Biochemist: The target is a Bacillus leucine-responsive transcriptional regulator of the Lrp/AsnC family: MKTDQMDLKILEVLTRDPRISMRELAKKVNLSAPSVAERVRNMESHGIIEGYTTKINYKKLGFTIEAIINITVKNGNYERFKTHIKNYAMVDFCYRISGQSCYMAKIVVRSLEEIEEFIDSISELAHTVTYVVFSEVNTIPKFLETLSE

The starting antibody Fv, numbered sequentially along each chain, is: VH: EVQLQESGPSLVKPSQTLSLTCSVTGDSSKSLRWSWIRKFPGNKLEYMGYIRRNGEIEYHPSLKSRISITRDTSKNQHYLQLSSVTTEDTATYYCANFPSSYWGEGTLVTVSA VL: DIVLTQSPATLSVTPGDSVSLSCRASQSVDVKLHWYQQKSHESPRLLIKYATVSVSGIPSRFSGSGSGTDFTLSINSVETEDFGMYFCQQSFSFPYTFGGGTKLEIK

Backbone model:
């Protein structure tokens, strides 16, 4: 699917206001509501829009500690490690990476003991190096702006 | 590794306080929780409560009014007190550390007049 | 409280048989489900931690599977020393709880 400049404008508005009605969205991009609705459905069906979600402040729910874990799998246990990670609820993300480590994961936890618990849960499968997160540099991706014009 | 040993009286009268000591030897540097667990006649296990490395304590809600878990880190010991015991508190009492799951040998405590 | 239901209550087998023991949680416990063996007059012995992770020193014939609410302990080719009680235990939400156990006995 090829997206045009109008599709990009629609995406930009949806990024800021995903609960916007099709009527209001149409006003903002100067199209009819049916035309906007069709464009949104096309982007959904082609996977340009992967879905909608709620951004939750987990720190206010008690998940005040974050850690980045570099993971080097032992003895070829890649599939067992991947299965374990998929089922571990406190894992925010896990990426296969290049370089010396096999994976990089982020966990979001309520205490330092929960970091140690996670490490223990994979200790037979992997060696780890743990980096406790002190703070975040907030960035706002501007990828859509690079495609304008 | 880690070794745990329970000690205390094996017979306690109803209405008295049950007091047990768990002595820990070996390398407990990976222990996150020190717990008391009891096994009733009939093989039912109950997780009574724990103290975490950072001092946080949790008690089973049914025991909360009668239970106290404390520790002395300089002696590598932790303690269980259960007040106002009845014959229903007769059980084998274990101390354990987690997540590594080293358990003591257990001590049978009988509550009887 | 999270209830763990183990089935069957008793499993009679001949050495060499392969068996599966079931543990079902009343709500999701993620992967925080652990399997113990307890023989007569002994303390519980951890076999499998975090549903699937083998413990050092435990024979490879023991394996675990599952997540969420349904968990299985498998013993491939039961040996005579494997007879005894098996308990599952969750550490997801306090109070932590144990299943009622499965007795593995010789046929």
């Amino acid at each position: 699917m090829k997206t045009d400049q109008m599709d990009l404008k629609i995406l930009e508005v949806l990024t800021r206001d995903p609960r916007i009605s099709m009527r209001e969205l149409a006003k903002k991009v100067n199209l009819s509501a049916p035309s906007v609705a069709e464009r949104v459905r096309n982007m959904e069906s082609h996977g340009i829009i992967e879905g909608y979600t709620t951004k939750i402040n987990y720190k206010k729910l008690g998940f005040t500690i974050e850690a980045i874990i570099n993971i080097t799998v032992k003895n070829g246990n890649y599939e067992r490690f991947k299965t374990h990670i998929k089922n571990y609820a406190m894992v925010d993300f896990c990426y296969r990476i290049s370089g010396q480590s096999c994976y990089m994961a982020k966990i979001v936890v309520r205490s330092l003991e929960e970091i140690e618990e996670f490490i223990d849960s994979i200790s037979e499968l992997a060696h780890t190096v743990t980096y406790v997160v002190f703070s975040e540099v907030n960035t706002i991706p501007k990828f859509l702006e690079t495609l304008s014009e | 590794e880690v070794q745990l040993q329970e000690s205390g009286p094996s017979l306690v009268k109803p209405s008295q306080t049950l007091s047990l000591t768990c002595s820990v030897t070996g390398d407990s540097s990976k222990s996150l929780r020190w717990s008391w667990i009891r096994k009733f006649p009939g093989n039912k296990l109950e997780y009574m409560g724990y103290i975490r490395r950072n001092g946080e304590i949790e008690y089973h809600p049914s025991l909360k009014s009668r239970i106290s878990i404390t520790r002395d880190t300089s002696k590598n010991q932790h303690y269980l007190q259960l007040s106002s015991v009845t014959t229903e508190d007769t059980a084998t009492y274990y101390c354990a550390n987690f997540p590594s799951s080293y358990w003591g040998e257990g001590t049978l405590v009988t509550v009887s007049a | 409280d999270i209830v763990l239901t183990q089935s069957p209550a008793t499993l009679s087998v001949t050495p060499g048989d392969s068996v599966s023991l079931s543990c079902r949680a009343s709500q999701s416990v993620d992967v925080k489900l652990h399997w113990y063996q307890q023989k007569s007059h002994e303390s519980p012995r951890l076999l499998i931690k975090y549903a699937t992770v083998s413990v050092s020193g435990i024979p490879s014939r023991f394996s675990g599977s599952g997540s969420g609410t349904d968990f299985t302990l498998s013993i491939n080719s039961v040996e005579t020393e494997d007879f005894g009680m098996y308990f599952c235990q969750q550490s997801f939400s306090f109070p932590y709880t144990f299943g009622g156990g499965t007795k593995l006995e010789i046929k």

Structural biologist: All structures and binding outcomes here are computed estimates, and none has been measured.

Biochemist: In the first round, does predicted binding survive VH Asn54Leu/VL Tyr50Trp intact?

Structural biologist: No, it weakens. VH Asn54 only grazes the target's Glu113, while VL Tyr50 lies against its Glu117, Asp120 and Ser121. The mutant has no reliable pose. Tryptophan may be too bulky there, but either mutation could be responsible. The starting design remains the current lead.

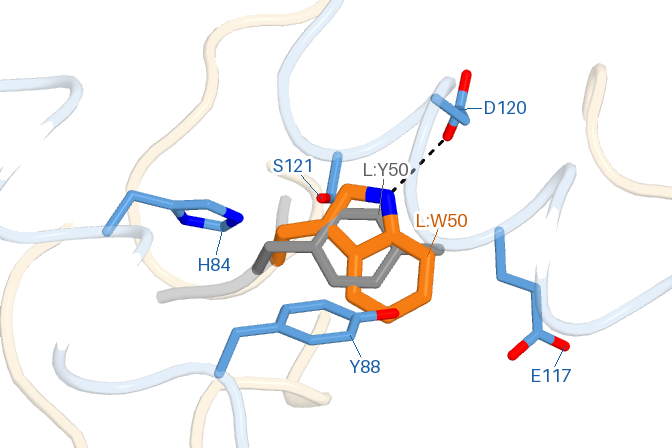
VL Tyr50Trp near target Glu117, Asp120 and Ser121, with the old side chain gray, the new one orange and target residues blue. Dashes in these pictures mark polar contacts in a single prediction; the description keeps to bonds found in a majority of the models.

Biochemist: What does VL Asp30Asn do to the strength of the complex?

Structural biologist: It strengthens it in the prediction. In CDR-L1, the aspartate touches target Tyr88 and Ala89 and hydrogen-bonds to the Ala89 backbone. Asparagine keeps that bond and adds one to the backbone of target Asn87, probably because its amide can donate hydrogen bonds, unlike a carboxylate. Although VH Arg33 loses its salt bridge to target Glu117, this becomes the current lead.

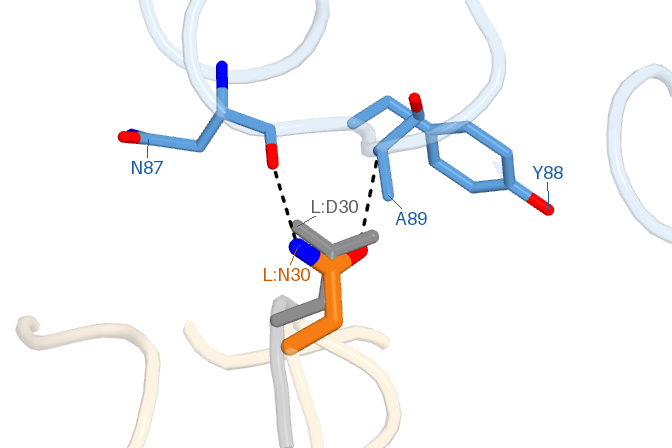
VL Asp30Asn beside target Asn87, Tyr88 and Ala89.

Biochemist: Tell me if VH Leu32Phe/Arg52Tyr compromises binding.

Structural biologist: It doesn't; predicted binding strengthens. VH Leu32 rests on target Glu116, and phenylalanine reaches Glu117 too. VH Arg52 hardly meets target Glu113, whereas tyrosine packs against Glu113 and Glu116, hydrogen-bonding to the former's backbone and to the latter. VH Tyr50 also engages Glu113 and VH Arg33 regains Glu117, though VL Tyr50 stops packing on it. Rings seem to cover this acidic helix well, but the credit can't be divided. Both mutations carry forward.

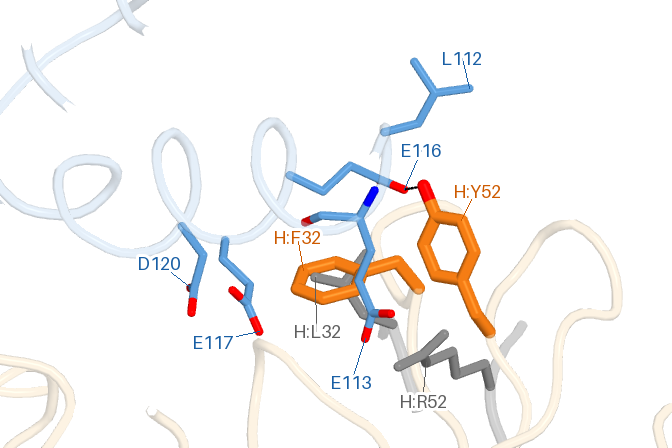
VH Leu32Phe/Arg52Tyr with target Glu113, Glu116 and Glu117.

Biochemist: If you tried VH Arg33Lys/VL Tyr50Lys, what would you anticipate?

Structural biologist: A steep decline in predicted binding. In the current lead, VH Arg33 bridges target Glu113 and Glu117, and VL Tyr50 hydrogen-bonds to Asp120 and the Glu117 backbone. The mutant can't be placed with confidence. Lysine has neither arginine's broad charged group nor tyrosine's ring, so positive charge alone may not satisfy this acidic surface.

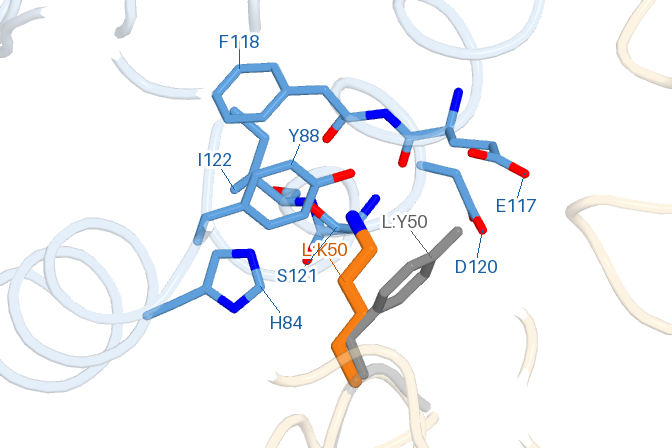
VL Tyr50Lys, laid onto the earlier design's pose, near target Glu117, Asp120 and Ser121.

Biochemist: Does binding survive VH Pro99Ile intact?

Structural biologist: Yes, it is predicted to stay about the same. The CDR-H3 proline packs against target Asp120. Isoleucine only brushes it, while VL Val53 picks up target Leu125. The proline's contact seems dispensable, but with no gain the current lead stands.

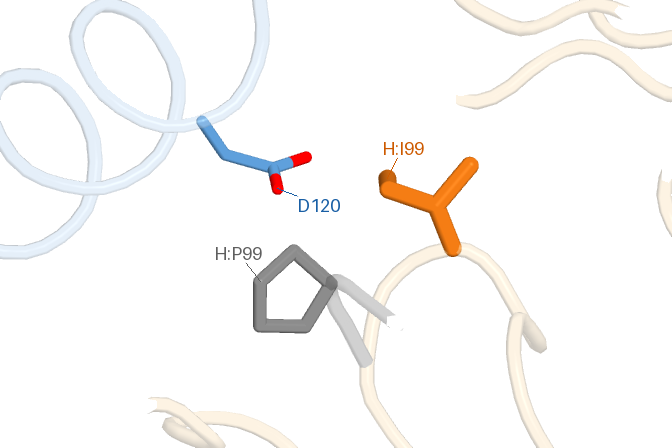
VH Pro99Ile beside target Asp120, with the old binder laid onto the new pose.

Biochemist: What does VH Tyr50His/VL Val53Tyr do to the complex?

Structural biologist: It weakens it greatly, by prediction. VH Tyr50 packs on and hydrogen-bonds to target Glu113, and VL Val53 sits against Glu124. No dependable pose emerges for the pair. Histidine may fall short of Glu113, or tyrosine may crowd the valine's site. Neither is kept.

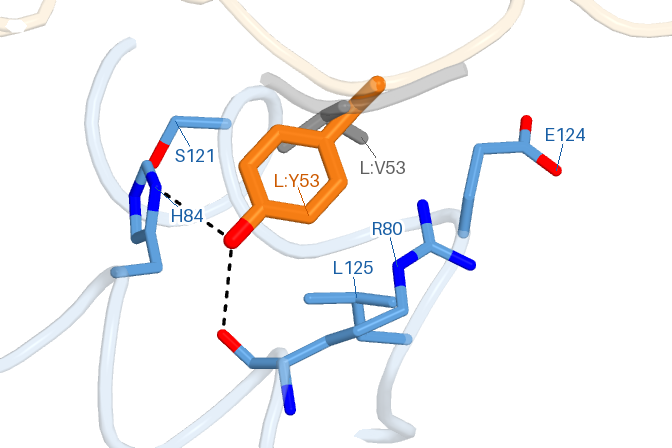
VL Val53Tyr near target Ser121, Glu124 and Leu125.

Biochemist: Tell me if VL Lys32Val compromises binding.

Structural biologist: Yes, predicted binding is compromised. The lysine forms a salt bridge with target Glu117, which the short, uncharged valine scarcely reaches. VH Tyr52 gains contact with target Leu112, apparently too little to compensate. As a lone mutation, this argues directly for keeping the lysine.

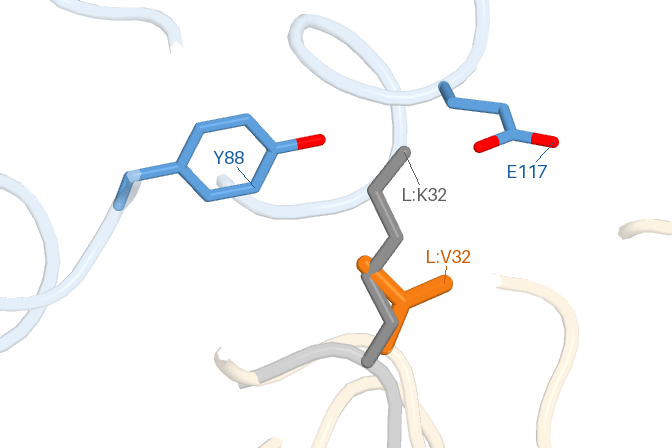
VL Lys32Val with target Tyr88 and Glu117.

Biochemist: What would you anticipate from VH Tyr52His/VL Val31His?

Structural biologist: A large drop in modelled binding. The pair replaces the tyrosine that grips target Glu113 and Glu116, and the valine that nestles against target Asn87 and Tyr88. The mutant's position is too uncertain to read contacts from, so I can't say which histidine costs more. The current lead holds.

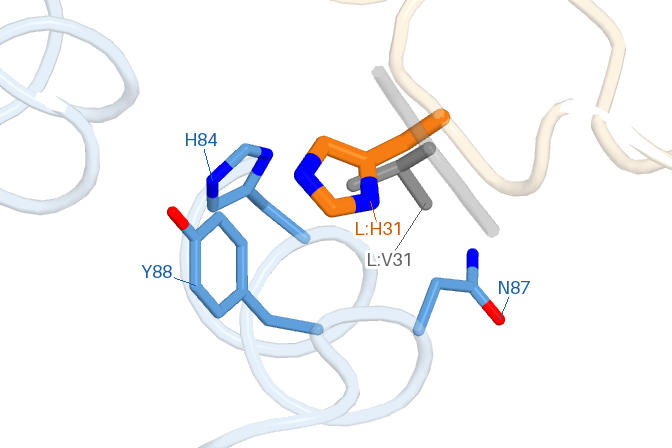
VL Val31His near target His84, Asn87 and Tyr88.

Biochemist: Does binding survive VH Tyr52Asn/VL Ser56Glu intact?

Structural biologist: No, it is predicted to weaken. VH Asn52 hydrogen-bonds to target Glu113 but gives up the ring's packing and the bond to Glu116. VL Ser56 barely meets target Glu124, and glutamate puts a like charge beside it. VH Tyr50 also loses Glu113, while VL Lys32 and Tyr50 gain packing on Glu117 and the latter loses its backbone bond there. Lost packing and repulsion could both contribute, and the pair is dropped.

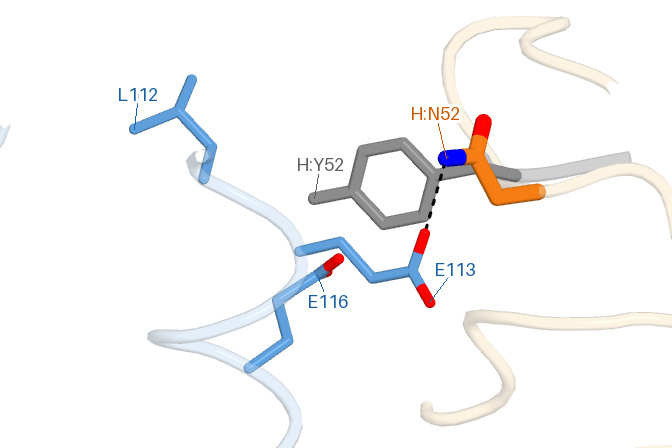
VH Tyr52Asn with target Leu112, Glu113 and Glu116.

Biochemist: What does VL Ser56His do to the strength of the complex?

Structural biologist: Nothing notable in the prediction. Histidine, like serine, only skims target Glu124, which suggests a position at the rim of the interface. Serine stays.

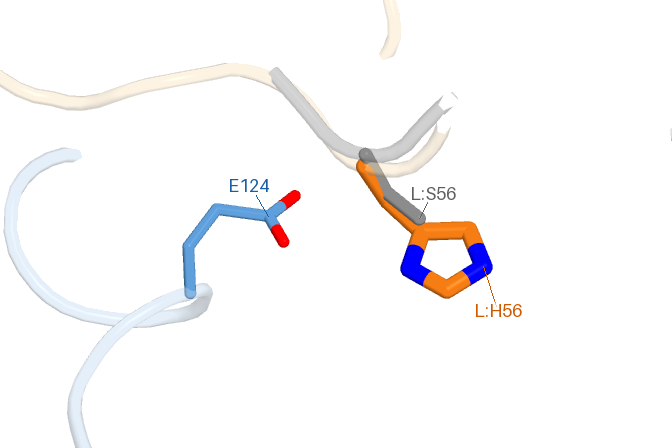
VL Ser56His near target Glu124.

Biochemist: Tell me if VL Tyr50Ser/Ser54Asp compromises binding.

Structural biologist: Yes, computed binding declines. Serine at VL 50 touches only target Ser121, giving up the tyrosine's contacts with Glu117 and Asp120. VL Ser54 hardly reaches target Arg80 or Glu124; aspartate forms a salt bridge with Arg80, but VL Lys49 loses its own with Glu124. The new bridge probably can't offset those losses. The current lead is unchanged.

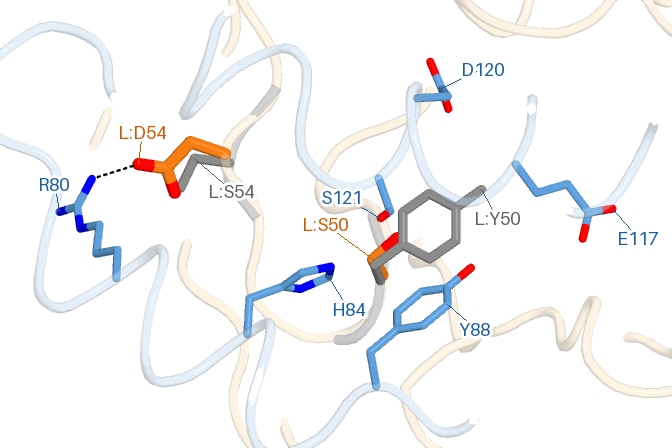
VL Tyr50Ser/Ser54Asp with target Arg80, Glu117, Asp120 and Ser121.

Biochemist: If you tried VH Arg33Ser/VL Val53Ala, what would you expect?

Structural biologist: Much weaker predicted binding. Serine can't reproduce the arginine's salt bridges to target Glu113 and Glu117, and alanine offers Glu124 less surface than valine. Those are plausible causes only, since the mutant finds no trustworthy pose. Both original residues stay.

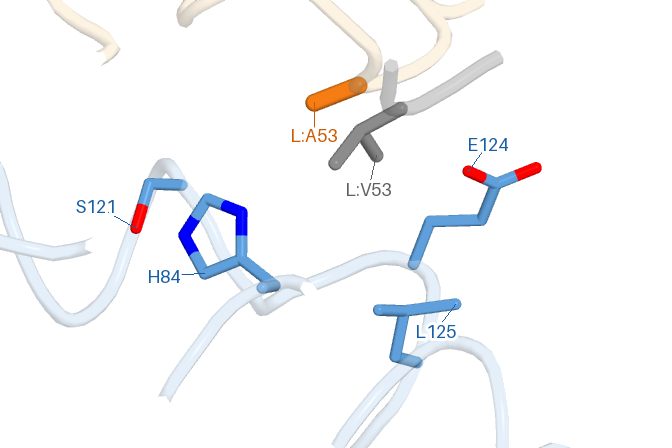
VL Val53Ala near target Glu124 and Leu125.

Biochemist: Does binding survive VL Tyr50Phe/Thr52Ile intact?

Structural biologist: Yes, and it is predicted to improve. Phenylalanine gives up the tyrosine's hydrogen bonds but packs against target His84, Tyr88, Glu117, Asp120 and Ser121. VL Thr52 makes no lasting contact, whereas isoleucine lies against target Thr83 and His84, and its backbone hydrogen-bonds to Arg80. VL Val53 also reaches Leu125. Broader nonpolar packing may explain the gain, though neither mutation is tested alone. This becomes the current lead.

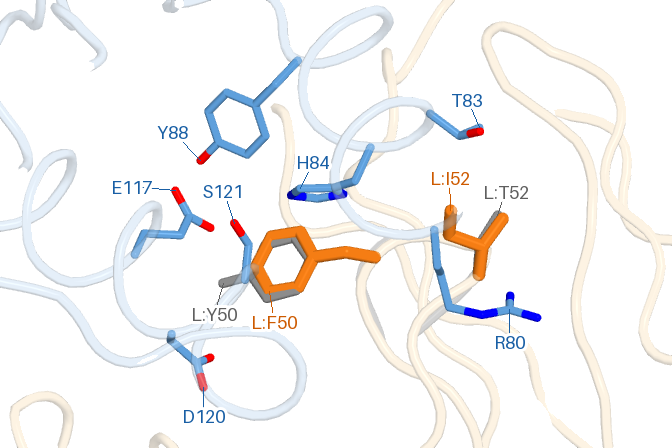
VL Tyr50Phe/Thr52Ile with target Arg80, Thr83, His84, Tyr88 and Asp120.

Biochemist: What does VL Val55Leu do to the complex?

Structural biologist: Essentially nothing to its predicted strength. Both side chains just graze target Glu124. The backbone of VL Ser56 gains a hydrogen bond to Glu124 without evident benefit, so valine stays.

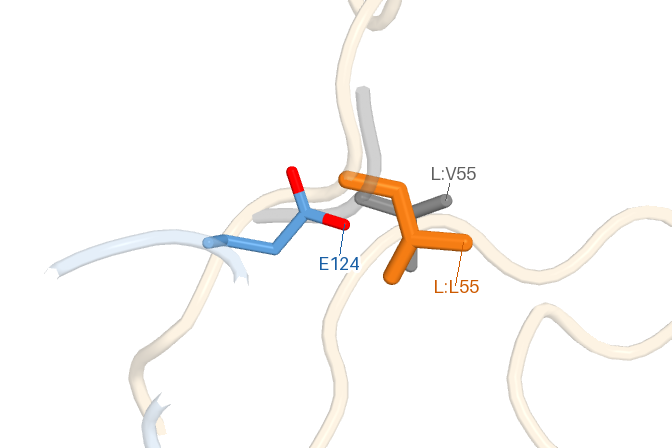
VL Val55Leu near target Glu124.

Biochemist: Which design is best overall?

Structural biologist: The one with VH Leu32Phe/Arg52Tyr and VL Asp30Asn/Tyr50Phe/Thr52Ile. It has a confidently modelled interface and is predicted to bind far better than the start: VH: EVQLQESGPSLVKPSQTLSLTCSVTGDSSKSFRWSWIRKFPGNKLEYMGYIYRNGEIEYHPSLKSRISITRDTSKNQHYLQLSSVTTEDTATYYCANFPSSYWGEGTLVTVSA VL: DIVLTQSPATLSVTPGDSVSLSCRASQSVNVKLHWYQQKSHESPRLLIKFAIVSVSGIPSRFSGSGSGTDFTLSINSVETEDFGMYFCQQSFSFPYTFGGGTKLEIK

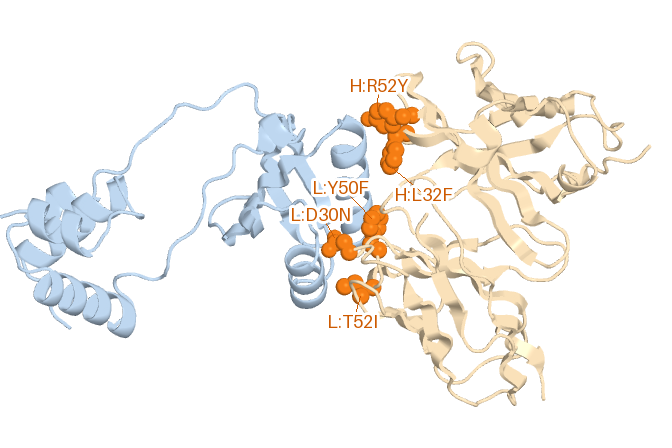
The whole final complex, with the target pale blue, the binder pale orange and side chains that differ from the start as orange spheres.

Biochemist: So what does this target want from a binder?

Structural biologist: The predictions favor aromatic rings and long basic side chains along its acidic stretch from Glu113 to Glu124. VH Phe32, Tyr50 and Tyr52 cover Glu113 and Glu116, with the tyrosines also hydrogen-bonding. Salt bridges run from VH Arg33 to Glu113, VH Arg53 to Glu116, VL Lys32 to Glu117, and VL Lys49 to Asp120 and Glu124.

Around target His84 and Tyr88, they favor nonpolar packing from VL Val31, Phe50 and Ile52, with VL Val53 against Glu124 and Leu125. The target backbone at Asn87 and Ala89 suits a neutral amide at VL 30. VH 99, VL 55 and VL 56 each tolerate a substitution without gain.

They disfavor removing the lysine at VL 32. With less certainty, because these mutations come in pairs, they also disfavor replacing VH Arg33, Tyr50 or Tyr52, changing the size of VL Val53, putting anything but a six-membered aromatic ring at VL 50, or placing an acid beside target Glu124.